# Mutating a nanobody against a Marinobacter coiled-coil protein

Target sequence: MSLKESLQHKLETQTDHWSKQVESLRAQAEEKMAKAKDEQSEAEVQREFSEKIQAVEAQIDTAKDKLNEVKDSSADQLDSLKQRIDDWLPGKN

Starting nanobody (VHH): QVQLVESGGGLVQVGGSLRLSCVVSGSIFRFYSVGWYRQAPGKRREMVADISPDGSTNYAGSVKGRFTISRDNAKKTSYLQMNNVKPEDTGVYYCRLGSALAYWGQGTQVTVSS

Predicted complex (target, then binder):
Amino acid sequence: MSLKESLQHKLETQTDHWSKQVESLRAQAEEKMAKAKDEQSEAEVQREFSEKIQAVEAQIDTAKDKLNEVKDSSADQLDSLKQRIDDWLPGKN
Amino acid sequence: QVQLVESGGGLVQVGGSLRLSCVVSGSIFRFYSVGWYRQAPGKRREMVADISPDGSTNYAGSVKGRFTISRDNAKKTSYLQMNNVKPEDTGVYYCRLGSALAYWGQGTQVTVSS
């Protein structure tokens, strides 16, 4: 697997993980909304999950932008781009 | 499954008014921003207005003061009220739910005639 293909795979894998996280957040939001007792509780659930979902979607948008950057990169640029992607990705503690 | 259906498009005279609707199937509607976009022939799709889950709105400068976006969480519907329409408002209007994992409708045609 080339460096370019490796970076694309890494970004696609992370995007898939974040997409599943959004699906999980949607399911949790629906469950909590169904248990909400009043308008204040409904508003709190809406605020909490809207913020969480938007945050994960923002990361997905960034990953898609980086994926396009990798696809457009020349070989000279890939080492620098790899460093930036690795610094940005979660899971390195 | 989430589906978006736009309606309310058609022919409208310059200076007239039209209201577009976007009905969303799915309980997640209230957690997402809704955006209205338009595309004239030969042009890129452009943002017209959006409304966040908390009701905050943004408008393109070209429509500010003439268009009003709103949402009704109980009906899972967003509205775009178009007033004082201009020929430049002609195009296919699309609603968008979300952002990176956006759902899109198929669009509704608005044609402004003189």
């Amino acid at each position: 697997m080339s460096l370019k293909e490796s970076l694309q795979h890494k970004l696609e894998t992370q995007t898939d993980h974040w997409s599943k996280q959004v699906e999980s957040l949607r399911a949790q939001a629906e469950e909590k909304m169904a248990k909400a007792k009043d308008e204040q509780s409904e508003a709190e659930v809406q605020r909490e999950f809207s913020e969480k979902i938007q945050a994960v979607e923002a990361q997905i948008d960034t990953a898609k932008d980086k994926l396009n950057e990798v696809k457009d990169s020349s070989a000279d640029q890939l080492d620098s781009l790899k460093q930036r992607i690795d610094d940005w990705l979660p899971g390195k503690n | 499954q989430v589906q978006l259906v736009e309606s309310g498009g058609g022919l409208v005279q310059v200076g007239g008014s039209l209201r577009l609707s976007c009905v969303v199937s799915g309980s997640i509607f209230r957690f997402y921003s809704v955006g209205w976009y338009r595309q004239a022939p030969g042009k890129r799709r452009e943002m017209v207005a959006d409304i966040s889950p908390d009701g905050s709105t943004n408008y393109a400068g070209s429509v500010k003061g003439r268009f009003t976006i709103s949402r009704d969480n109980a009906k899972k519907t967003s509205y775009l009220q178009m007033n004082n329409v201009k020929p430049e408002d002609t195009g296919v209007y699309y609603c968008r739910l979300g952002s990176a994992l956006a759902y899109w409708g198929q669009g509704t045609q608005v044609t402004v005639s003189s």

The target is a coiled coil domain-containing protein from Marinobacter, or possibly one domain of it. The site is helical, spanning target Ser19 to Met33 and Val45 to Lys64, and mixes hydrophobic with polar and charged side chains. Numbering is sequential along each chain and follows no antibody scheme.

All structures and changes in binding come from a model's prediction of each variant's interface, not from measurement. Each variant is made from, and compared with, the best design so far, called the incumbent.

## p.Ile28Leu

Q: Binder Ile28, in CDR1, rests against target Arg26. What happens when leucine moves the side chain's branch one carbon outward?

A: The variant is a better predicted binder and becomes the incumbent. Leu28 keeps target Arg26 and adds Ala29 and Glu30. Nearby, binder Ser27 trades its hydrogen bond with target Glu30 for contact with Met33, while binder Arg30 leaves Met33 and forms salt bridges with target Glu39 and Glu42. Binder Pro53 loses a backbone hydrogen bond to target Gln46. Leucine's shape probably fits the helix more closely.

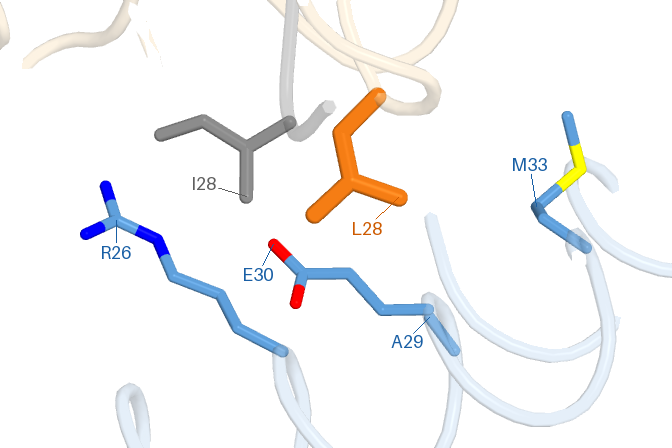
Close-up of p.Ile28Leu, with the old side chain gray, the new one orange, and target Arg26, Ala29, Glu30 and Met33 blue. The close-ups each come from a single predicted structure, whose polar contacts are dashed; the discussion ignores those that don't recur across predictions.

## p.Phe31Arg

Q: Binder Phe31, in CDR1, lies among target Ala29, Met33, Val45, Gln46, Phe49 and Ser50. How does a long, positively charged arginine fare there?

A: The modelled interface deteriorates sharply, and no reliable pose emerges. This largely hydrophobic patch probably offers a charge little compensation for leaving water.

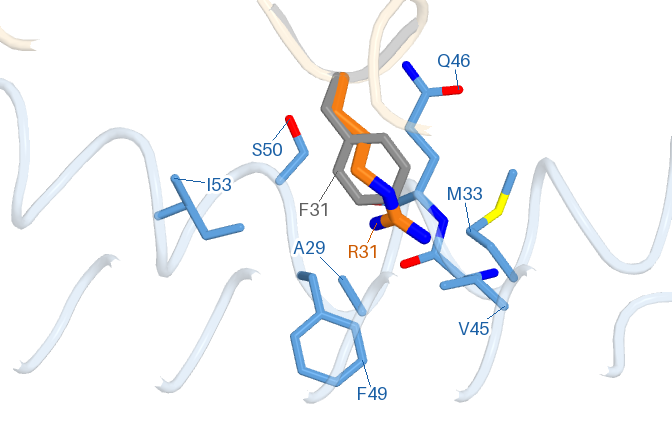
The p.Phe31Arg variant laid onto the incumbent's pose, beside target Met33, Val45 and Phe49.

## p.Phe31Gly

Q: Glycine removes the binder ring that meets target Met33 and Phe49, and frees the backbone. What follows?

A: This is a much poorer predicted binder, with no dependable placement. Since glycine adds no charge, lost packing or a looser loop is the likely cause.

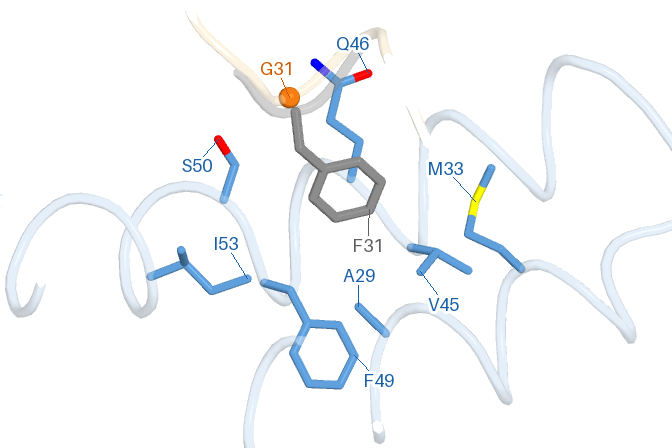
The p.Phe31Gly variant laid onto the incumbent's pose, beside target Ala29, Met33 and Phe49.

## p.Phe31Asn

Q: Binder Phe31 also touches the polar target residues Gln46 and Ser50. What does asparagine, a small amide, do in its place?

A: It is expected to reduce affinity greatly, and the pose is uncertain. Asparagine seems too short and polar to cover the surface the ring covers.

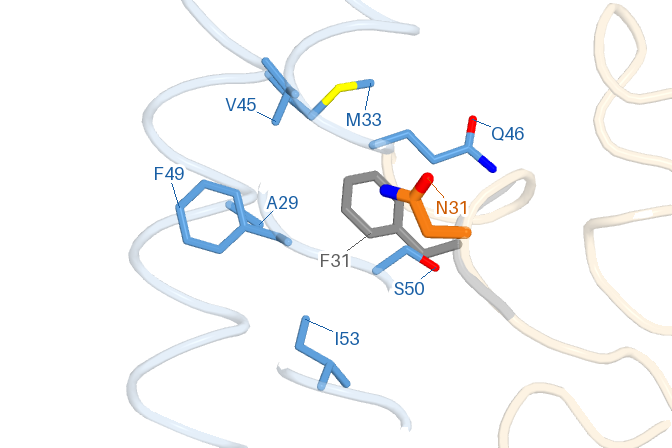
The p.Phe31Asn variant laid onto the incumbent's pose, near target Gln46, Phe49 and Ser50.

## p.Phe31Gln + p.Tyr103Phe

Q: Glutamine offers a longer amide to the patch around target Phe49. Meanwhile binder Tyr103, in CDR3, which leans on and hydrogen-bonds to target Arg26, loses its hydroxyl. How does the pair do?

A: The variant is a poorer predicted binder, without a trustworthy pose. Losing the ring at binder position 31 plausibly contributes, but the two effects cannot be separated.

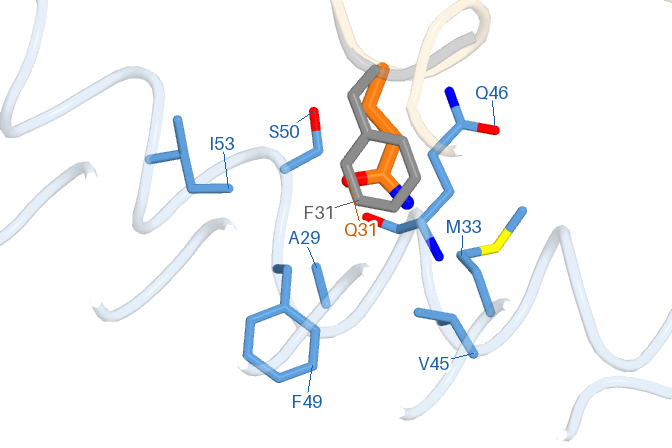
The p.Phe31Gln mutation laid onto the incumbent's pose, near target Met33, Gln46 and Phe49.

## p.Leu101Trp

Q: Binder Leu101, in CDR3, contacts target Ser19, Val22 and Ile60 and makes a backbone hydrogen bond with Arg26. What comes of a larger hydrophobic side chain?

A: The modelled interface deteriorates severely, leaving the binder's position unclear. Tryptophan's rigid double ring may be too bulky for the space leucine occupies.

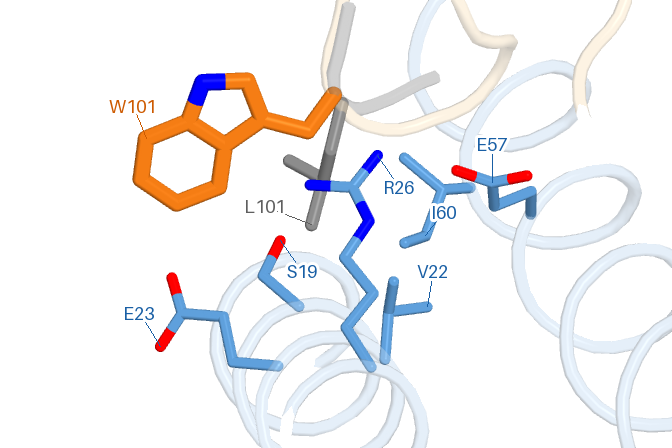
The p.Leu101Trp variant laid onto the incumbent's pose, among target Ser19, Val22, Arg26 and Ile60.

## p.Arg30Lys

Q: Binder Arg30, in CDR1, forms salt bridges with target Glu39 and Glu42, and both packs against and hydrogen-bonds to Gln46. What happens with lysine, which is shorter but also positive?

A: The result is a far poorer predicted binder that cannot be placed with confidence. Positive charge alone is apparently insufficient here, but the contacts do not explain the drop.

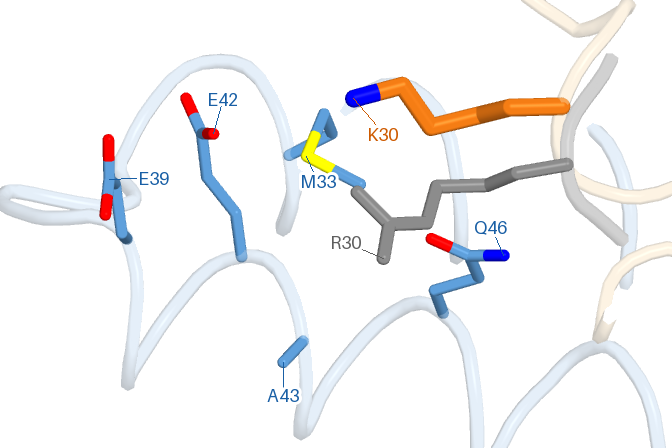
Close-up of p.Arg30Lys with target Glu39, Glu42 and Gln46.

## p.Leu28Phe

Q: Binder Leu28 sits against target Arg26, Ala29 and Glu30. How does an aromatic ring compare?

A: Phenylalanine is expected to reduce affinity substantially, and no convincing pose is found. With isoleucine and leucine both accommodated, the ring is probably too broad or rigid.

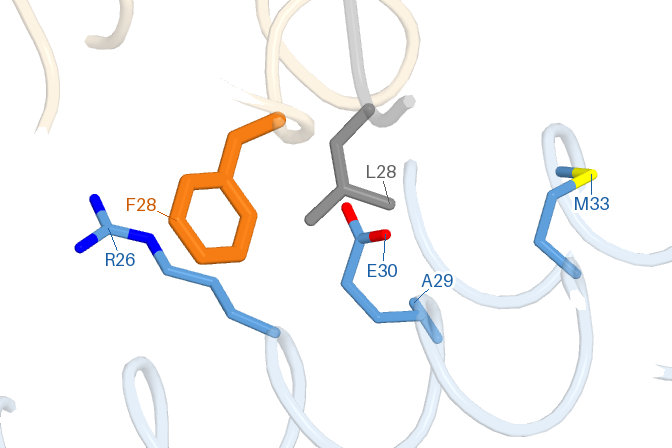
Close-up of p.Leu28Phe with target Arg26, Ala29, Glu30 and Met33.

## p.Arg30Val

Q: Suppose binder Arg30, which engages target Glu39, Glu42 and Gln46, becomes a small, uncharged valine. Which way does the prediction move?

A: The modelled interface improves greatly, and p.Arg30Val joins p.Ile28Leu in the incumbent. Val30 gives up the salt bridges but retains packing and a backbone hydrogen bond with target Gln46. Binder Ser27 regains its hydrogen bond to target Glu30, and binder Tyr32 and Ser99 gain hydrogen bonds to target Glu57. Ser27 loses contact with target Met33, as binder Leu28 does with target Ala29.

The salt bridges thus look dispensable. A compact, β-branched residue may seat the loop better than flexible arginine or lysine.

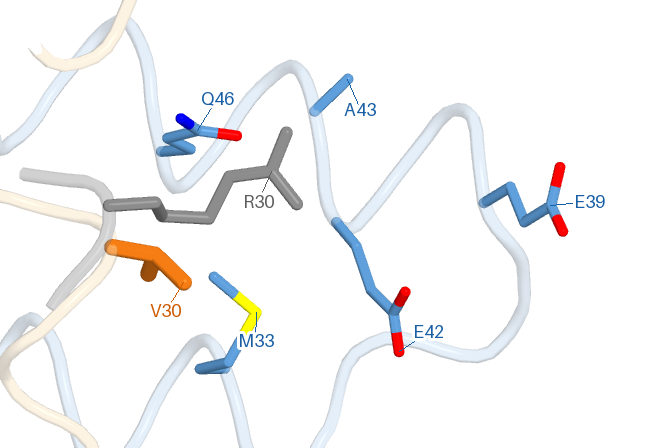
Close-up of p.Arg30Val with target Glu39, Glu42 and Gln46.

## p.Leu28Glu + p.Tyr32Lys

Q: Binder Leu28 now touches target Arg26 and Glu30. Binder Tyr32, also in CDR1, hydrogen-bonds to target Arg26 and Glu57 and lies against Ile53 and Glu57. What if both become charged?

A: The variant is a much poorer predicted binder, with an unresolved pose. Each new charge could meet a like charge as well as an opposite one, so repulsion is possible, though neither mutation is tested alone.

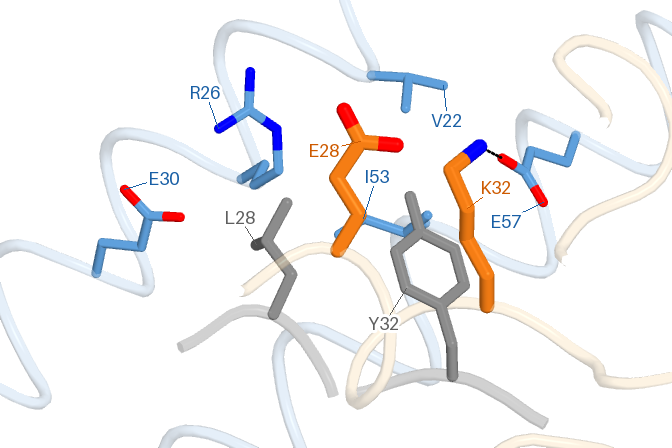
Close-up of p.Leu28Glu + p.Tyr32Lys with target Arg26, Glu30, Ile53 and Glu57.

## p.Gly98Glu + p.Tyr103Phe

Q: Binder Gly98, in CDR3, only grazes target Glu57, while binder Tyr103 packs and hydrogen-bonds with target Arg26. What is the effect of adding an acid to the first and removing the hydroxyl from the second?

A: Together they are expected to reduce affinity sharply, and the binder has no reliable placement. Crowding, repulsion from target Glu57 or the missing hydroxyl could each contribute.

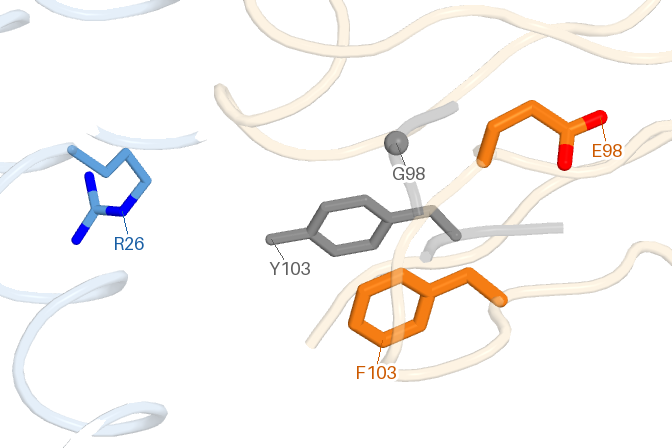
Close-up of p.Gly98Glu + p.Tyr103Phe with target Arg26.

## p.Tyr103Ile

Q: Here binder Tyr103 changes alone. What happens when branched isoleucine replaces its ring and hydroxyl beside target Arg26?

A: The modelled interface deteriorates greatly. Ile103 makes no consistent target contact. Hydrogen bonds also vanish between binder Tyr32 and Ala100 and target Glu57, and between binder Leu101 and target Arg26. Tyrosine may hold that arginine in position for the surrounding network.

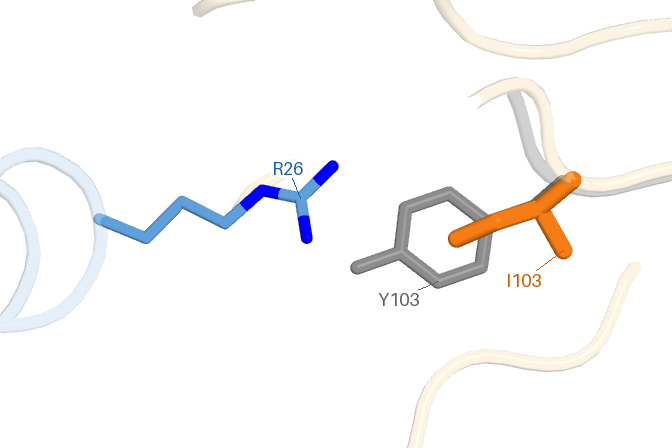
Close-up of p.Tyr103Ile with target Arg26.

## p.Leu101Trp with Val30 in place

Q: Binder Leu101 still meets target Ser19, Val22, Arg26 and Ile60. How does tryptophan fare now that the incumbent carries Val30?

A: Again the variant is a far poorer predicted binder with no settled pose. The same outcome in both backgrounds suggests a local limit on size or shape.

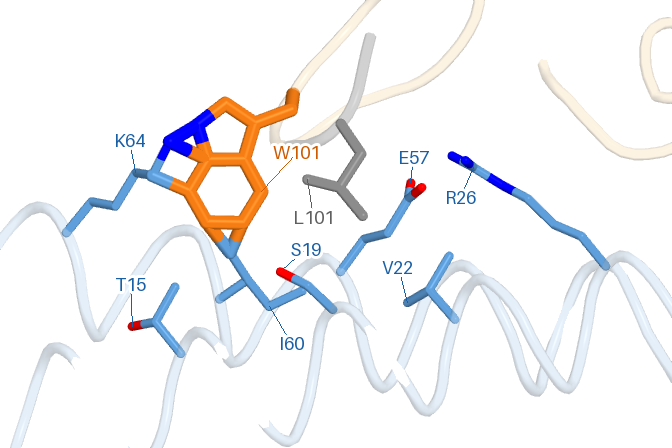
Close-up of p.Leu101Trp with target Ser19, Val22, Ile60 and Lys64.

## p.Tyr32Ala + p.Pro53Thr

Q: Binder Tyr32 hydrogen-bonds to target Arg26 and Glu57 and touches Ile53. Binder Pro53, in CDR2, again has a backbone hydrogen bond with target Gln46. What do alanine and threonine do in their places?

A: The pair is expected to enhance affinity, and both mutations enter the incumbent. Ala32 has no persistent target contact, while Thr53 rests on target Ser50. Binder Leu101 gains a backbone hydrogen bond with target Glu57 and loses contact with Ile60. Removing the ring may let CDR3 resettle, or replacing proline may relax CDR2, but neither mutation can be credited alone.

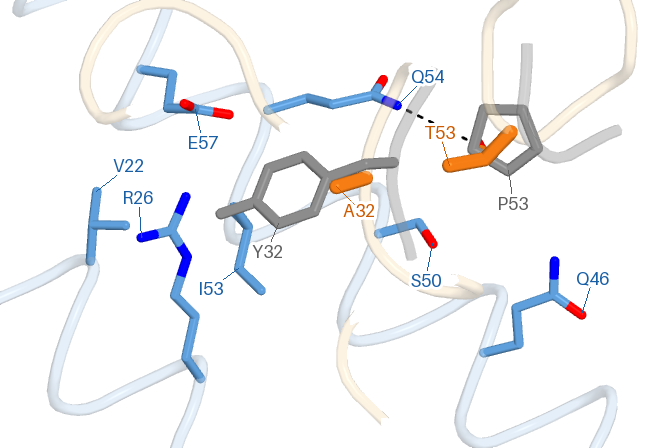
Close-up of p.Tyr32Ala + p.Pro53Thr with target Arg26, Gln46, Ser50, Ile53 and Glu57.

## p.Gly98Ser + p.Tyr103Ala

Q: Binder Gly98 lightly brushes target Arg26 and Glu57, and binder Tyr103 lies against that arginine. What results from small side chains at both positions?

A: The modelled interface deteriorates steeply, and the pose becomes doubtful. Removal of the ring is a plausible cause, given p.Tyr103Ile, although serine may also disturb a backbone shape that needs glycine.

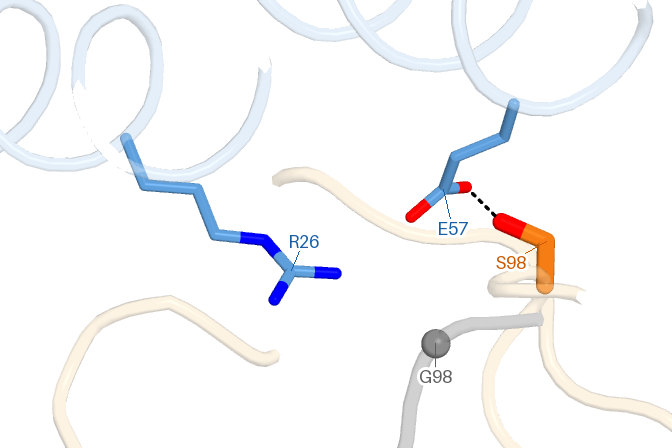
Close-up of p.Gly98Ser with target Arg26 and Glu57.

## p.Phe31Tyr

Q: Binder Phe31 is surrounded by target Ala29, Met33, Val45, Gln46 and Phe49. What happens if the ring stays and gains a hydroxyl?

A: This is a much poorer predicted binder, lacking a credible pose. The patch probably has no room or hydrogen-bond partner for the hydroxyl, consistent with the other polar replacements here.

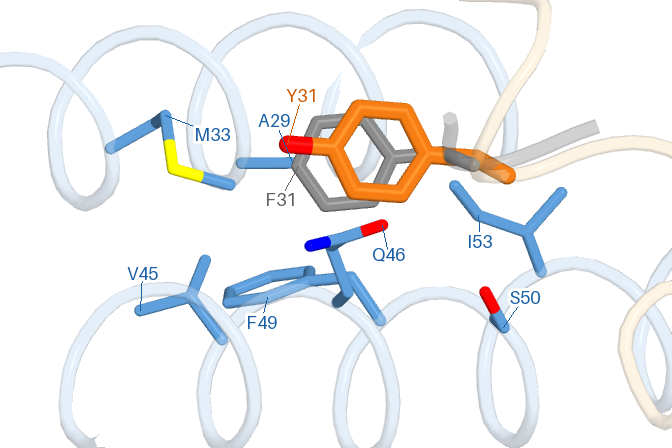
Close-up of p.Phe31Tyr with target Ala29, Met33, Val45 and Phe49.

## What this target wants

The best design carries p.Ile28Leu + p.Arg30Val + p.Tyr32Ala + p.Pro53Thr. It is a far better predicted binder than the starting nanobody, and its interface is modelled with confidence.

Final sequence: QVQLVESGGGLVQVGGSLRLSCVVSGSLFVFASVGWYRQAPGKRREMVADISTDGSTNYAGSVKGRFTISRDNAKKTSYLQMNNVKPEDTGVYYCRLGSALAYWGQGTQVTVSS

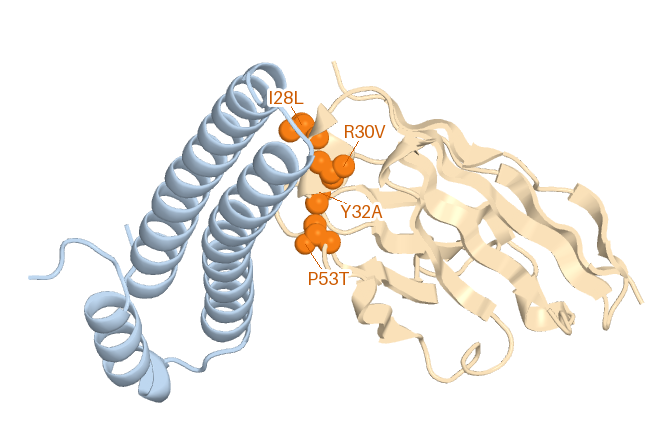
The final complex, with the target pale blue, the binder pale orange and side chains that differ from the start as orange spheres.

The predictions favor three anchors on the binder: phenylalanine at 31 for the hydrophobic patch around target Met33, Val45 and Phe49; leucine at 101 against target Ser19 and Val22; and tyrosine at 103 against target Arg26. Hydrogen bonds support them, linking binder Ser27 to target Glu30, binder residues 99 to 101 to target Glu57, and binder Ala100 to target Lys64.

Around these anchors, the predictions prefer modest, uncharged binder side chains: leucine at 28, valine at 30, and alanine at 32 together with threonine at 53. Keeping Gly98 is prudent, although it is never changed alone.

They disfavor polar groups or glycine at binder position 31, bulky rings at 28 and 101, lysine at 30, and removal of the ring at 103. Although this target is rich in charges, close fit appears to matter more to the modelled interface than salt bridges do.